Student: The target is a bacterial transporter.

Its sequence: MHAAGPKNPLHGITLQMIVTQLVEHYGWEMLGRMIPINCFNWQPSIKSSLVFLRRTPWARDKVEALYLDSLPDMKAGEQGKEQDSGEDALKES

The starting minibinder: PSVKDLNPSQKKVFYEMVDGLDEVSKSKDNEKEAREVASRWFNVLMSAGKGAPKVLEAFINYVGKDDFWVIVGLLSNEEVREVQKVLDIINQ

The two are predicted to dock like this:
């Protein structure tokens, strides 16, 4: 069940997507320094982090806030990857 | 092991740890409370002394890995290091 609304800036974005993108951008070590919860610092994994965050609203709030704050930087890096990906296209026969 | 394999003192610690999990669930909206409950859970575990590995293994088997991960997520770095030492004994 989703508490979705049109004014939610995270509408349609799952917690798994948020954690995955943050880990890809910062890595576990930096993420754990920015948000000091042991699901990021002790045997970290996407699965164990989601278990913790789904049950811990205050921690989820911190993670979601960091995600929103990080979007400009993550979008800039993503745009660069898209340009680089175009270079991998082979000349088709 | 299960709770049936624990002596009376270890059973008391085991059930106090299960009660601590309930307290964490009730404190989900308050970071300070949740961390304080988890720290008390940690102290209860450590009170089992040499029995801590057996009690912790019984606790994890009873509540499941997911609930254990939640409590560990609330511990301080120092507390997690001590829990890891107990886990290392279990896994030897």

Tutor: Nothing here is measured; every structure and every effect on binding is a model's prediction.

Student: Does the binder variant F68I bind less or more avidly than the starting design, our baseline?

Tutor: Less avidly, the model predicts. F68, on binder helix 4, only grazes the target's W42, yet with isoleucine the binder has no reliable placement. So faint a contact hardly explains the loss; perhaps the ring supports the binder's own fold.

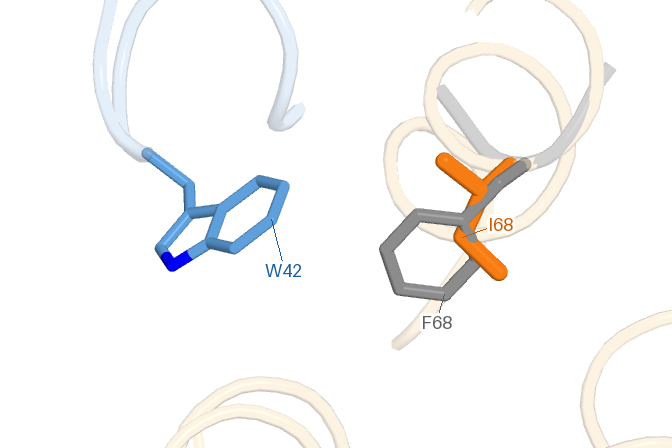
F68I beside target W42, with the old side chain gray, the new one orange and the target blue. Throughout, dashed lines are the polar contacts of just the one model drawn; the description keeps to bonds found in a majority of the models.

Student: Is G73A a neutral change as far as binding goes?

Tutor: Yes, it is predicted to be about neutral. Alanine keeps the backbone-to-backbone hydrogen bond from helix 4 to the target's N38 and adds contact with its C39 and F52, while binder W69 shifts from target K47 and V51 toward W42. A methyl group seems to fit without helping, so glycine stays.

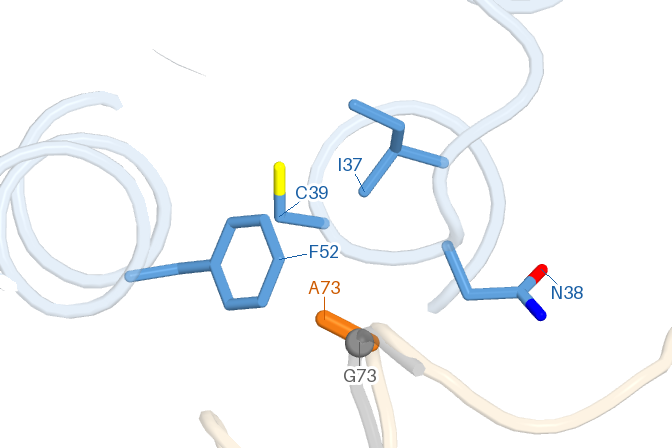
G73A among target I37, N38, C39 and F52.

Student: Would L87P disrupt binding to the target?

Tutor: Yes, predicted binding weakens. L87, on helix 5, rests against the target's W42, and the proline variant cannot be placed with confidence. Proline lacks the amide hydrogen a helix relies on, so it may distort the helix as well as remove a greasy contact.

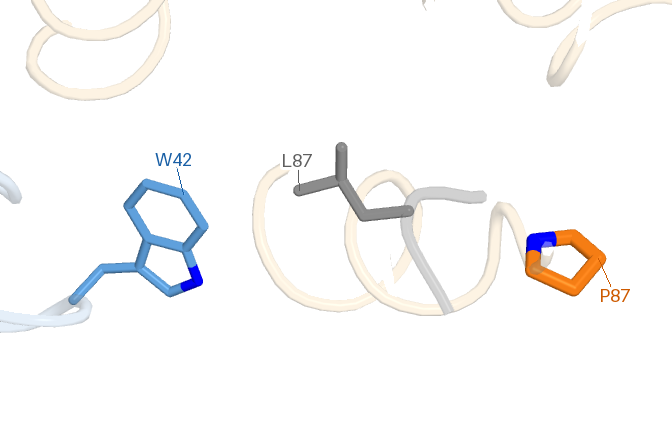
L87P near target W42, with the variant laid onto the baseline's pose.

Student: Does R35W bind less or more avidly than the baseline?

Tutor: Less avidly, by prediction. R35 reaches from helix 2 to hydrogen-bond with the backbone of target P36. With tryptophan the docking becomes uncertain, plausibly because a rigid ring cannot stand in for arginine's long, flexible donor.

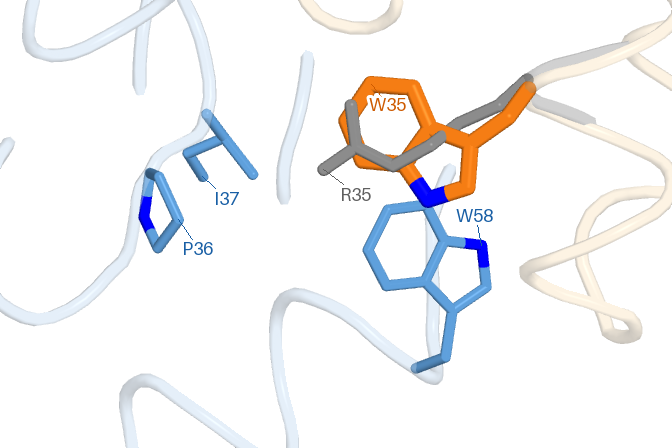
R35W with target P36, I37 and W58.

Student: Is L74Q neutral for binding?

Tutor: Yes, roughly neutral in the model, so leucine stays. Glutamine on helix 4 still lies against the target's F52 and W58, and adds a hydrogen bond to W58. Other contacts shuffle, with binder V70 leaving target F52. Glutamine appears long enough to cover these rings despite its polar tip.

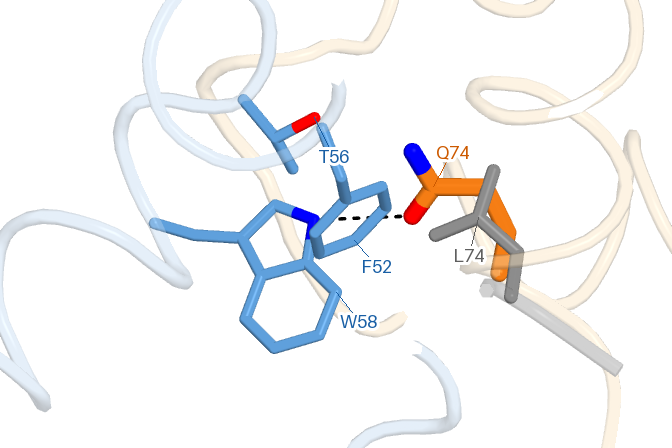
L74Q against target F52, T56 and W58.

Student: Would V72S disrupt binding?

Tutor: No, predicted binding looks undisturbed, and the baseline stands. Valine on helix 4 leans on the target's W42, whereas serine only brushes W42 and N38, and binder V70 loses target F52. Valine's contact apparently contributes little.

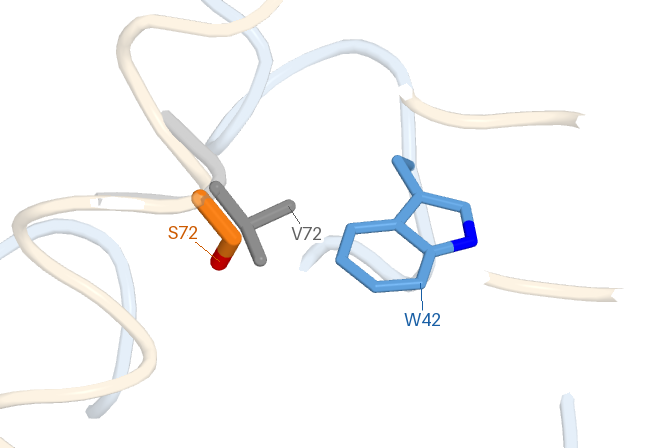
V72S next to target W42.

Student: Does K28L bind less or more avidly than the baseline?

Tutor: Far more avidly, the model predicts, and it becomes the baseline. Lysine on helix 1 touches the target's P57. Leucine instead sits against target R55 and hydrogen-bonds through its backbone to target W58, while binder S25 gains a hydrogen bond to R55. Removing a positive charge near that arginine may let the helix settle more snugly.

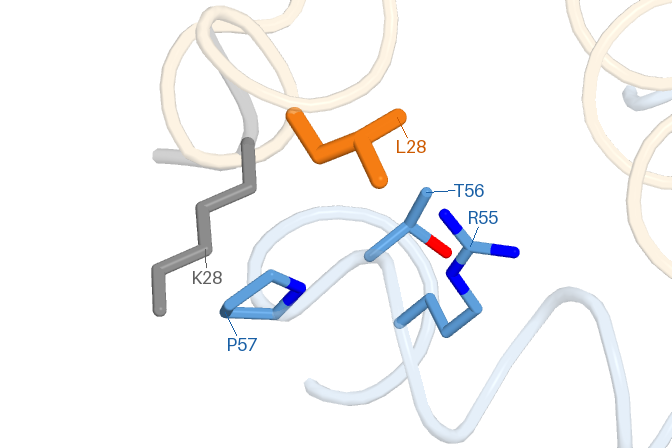
K28L alongside target R55, T56 and P57.

Student: Is N30D/V72M a neutral pair of changes?

Tutor: No, it is predicted to be beneficial, and both carry forward. Binder loop position 30 skims the target's W58 before and after. Methionine, like valine, contacts target W42, and binder N77 gains a hydrogen bond to target N38. The longer side chain may mould better to the ring, but neither change can be credited alone.

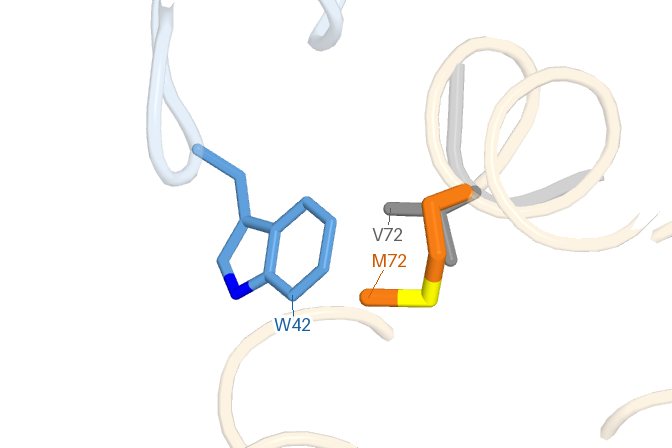
V72M beside target W42.

Student: Would A34S disrupt binding?

Tutor: No, modelled binding is about the same, so alanine stays. A34, on helix 2, has no consistent target contact, while serine hydrogen-bonds to the target's W58. That bond may only repay the cost of taking a hydroxyl out of water.

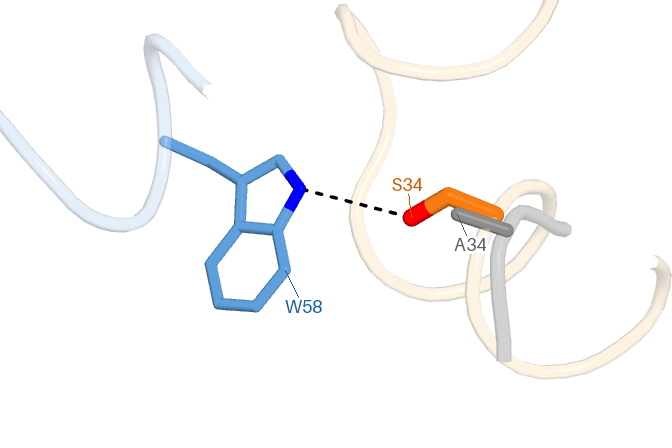
A34S near target W58.

Student: Does E31F bind less or more avidly than the baseline?

Tutor: Far less avidly, by prediction. E31, on helix 2, lies against the target's W58 and forms a salt bridge with its K62. With phenylalanine no convincing complex emerges. The ring cannot supply the charge pairing, and may also be too bulky.

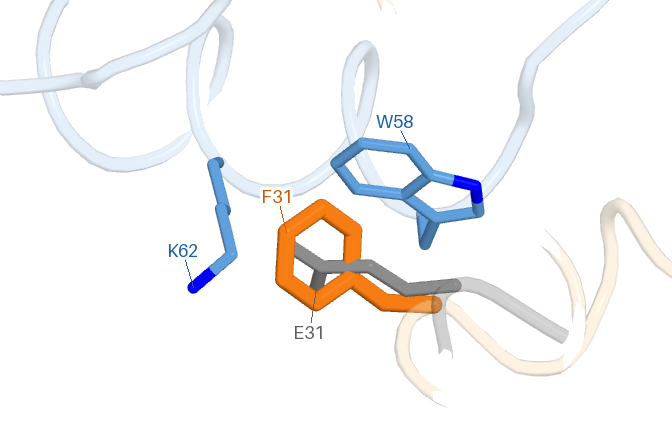
E31F facing target W58 and K62.

Student: Is D67E/G73D neutral as far as binding goes?

Tutor: No, it is predicted to be severely detrimental. On helix 4, D67 forms a salt bridge with target R55, and G73 bonds to the backbone of target N38. The variant has no trustworthy placement. Glutamate keeps the charge, so crowding by aspartate at 73 is the likelier culprit, though the changes are not separated.

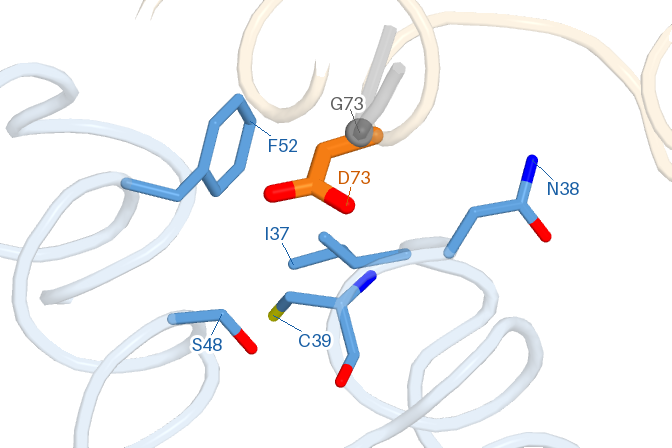
G73D among target I37, N38, C39, S48 and F52.

Student: Would E31L/K65Y disrupt binding?

Tutor: Yes, badly, in the model, which can no longer settle on a bound arrangement. Tyrosine removes a positive charge on helix 4 near the target's K47, which sounds helpful, but leucine gives up the salt bridge to target K62. Given E31F, that loss is a reasonable suspect; the effect of K65Y alone is unknown.

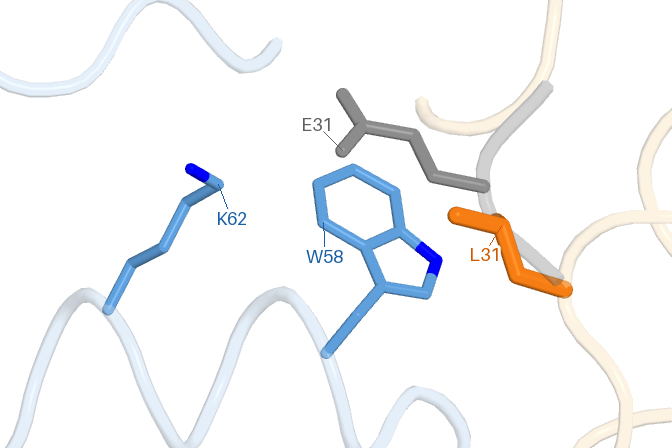
E31L with target W58 and K62.

Student: Does W69I bind less or more avidly than the baseline?

Tutor: More avidly, the model says, and it joins the baseline. Tryptophan on helix 4 spans the target's K47, S48 and V51; isoleucine keeps S48 and V51. The contacts alone don't explain the gain, but a compact hydrophobic group may sit more comfortably against this target helix.

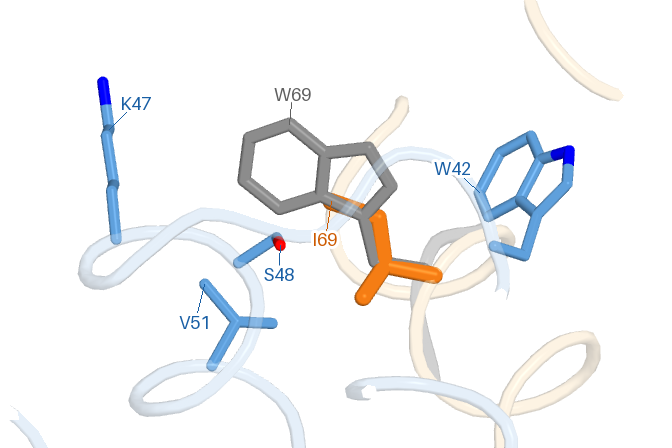
W69I near target W42, K47, S48 and V51.

Student: Is D29E/W41F neutral for binding?

Tutor: Yes, about neutral by prediction, and neither is kept. Either acid at binder loop position 29 only grazes the target's P57 and W58, and neither ring at binder position 41, on helix 2, steadily meets the target. These are conservative swaps outside the main contacts.

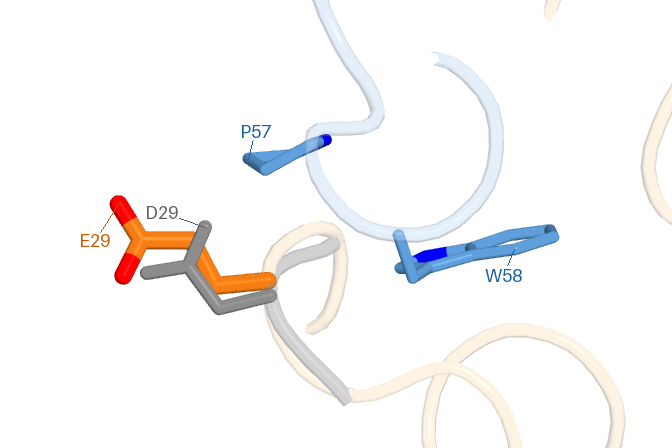
D29E beside target P57 and W58.

Student: Would E31V disrupt binding?

Tutor: Yes, predicted binding falls sharply. Valine still touches the target's W58 but cannot pair with its K62. Binder N77 also loses its bond to target N38, although binder Q84 gains one to target Q43. Since the W58 contact survives, the missing charge is the likely thread through all the replacements of E31.

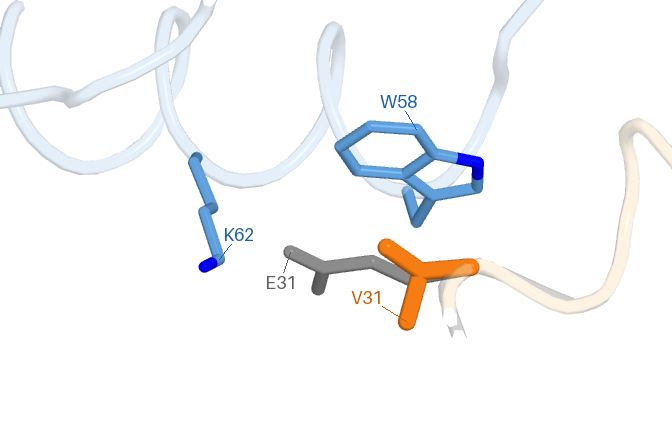
E31V facing target W58 and K62.

Student: Does Q84H bind less or more avidly than the baseline?

Tutor: Much less avidly, in the prediction. Q84, on helix 5, hydrogen-bonds to the target's W42, whereas histidine merely rests against it. Glutamine's reach and amide geometry seem to provide something that ring contact cannot replace.

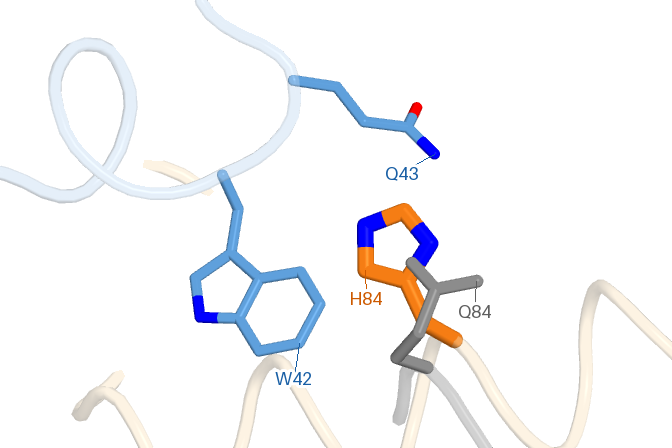
Q84H next to target W42 and Q43.

Student: Is R35W a neutral change on the current baseline?

Tutor: No, it is again predicted to be detrimental. The hydrogen bond to the backbone of target P36 disappears, and tryptophan scarcely reaches target W58. A loss in both backgrounds suggests that arginine's polar contact matters more than added bulk.

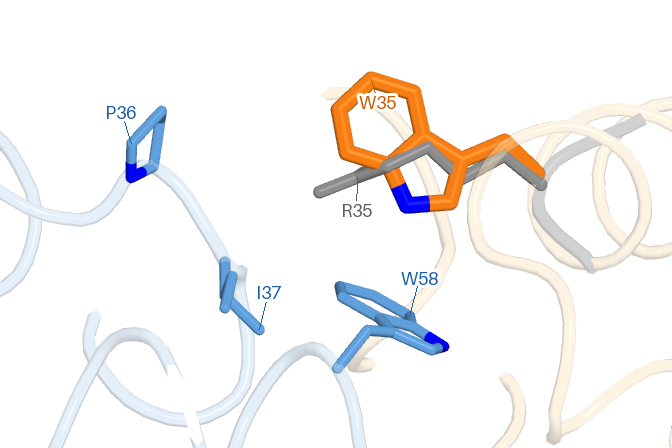
R35W near target P36, I37 and W58.

Student: Would L74A disrupt binding?

Tutor: Yes, the predicted loss is large. Leucine covers the target's F52 and W58, while alanine hardly reaches F52. Binder G73 and N77 also lose their hydrogen bonds to target N38. Since glutamine is tolerated on an earlier baseline, filling this space probably matters more than being strictly hydrophobic.

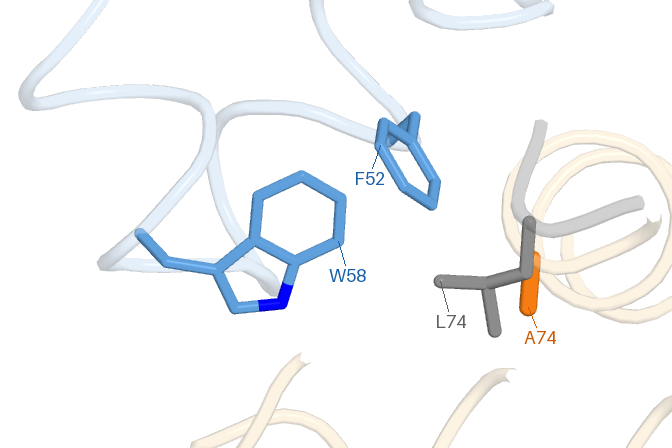
L74A against target F52 and W58.

Student: Which design comes out best overall?

Tutor: The one carrying K28L/N30D/W69I/V72M. It is predicted to bind far better than the start, with a confidently modelled interface.

Its sequence: PSVKDLNPSQKKVFYEMVDGLDEVSKSLDDEKEAREVASRWFNVLMSAGKGAPKVLEAFINYVGKDDFIVIMGLLSNEEVREVQKVLDIINQ

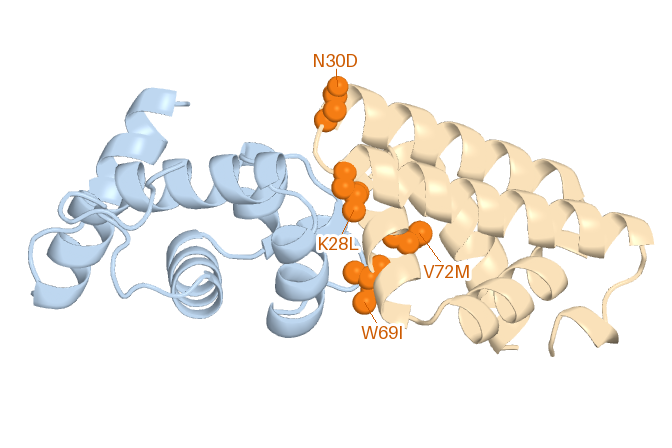
The final complex, with the target pale blue, the binder pale orange and side chains that differ from the start as orange spheres.

Student: What does this target want from a binder?

Tutor: The predictions favor well-fitted packing around the target's W42, V51, F52 and W58, held by specific polar contacts. Binder helix 4 supplies much of it: isoleucine rather than tryptophan at 69, valine at 70, glycine or alanine at 73, and a leucine-sized side chain at 74. F68, M72, V80 and L87 surround target W42, though M72's benefit is seen only together with D30. On helix 1, leucine at 28 is strongly preferred to lysine beside target R55.

Among the binder's polar residues, they favor E31 for target K62, R35 for the backbone of target P36, and Q84 for target W42. The best design also pairs D67 with target R55, and bonds G73, L75 and N77 to target N38.

They argue against hydrophobic replacements at binder position 31, tryptophan at 35, isoleucine at 68, alanine at 74, histidine at 84, proline at 87 and probably aspartate at 73. An extra hydrogen bond, as at 34 or 74, is not by itself enough to improve predicted binding.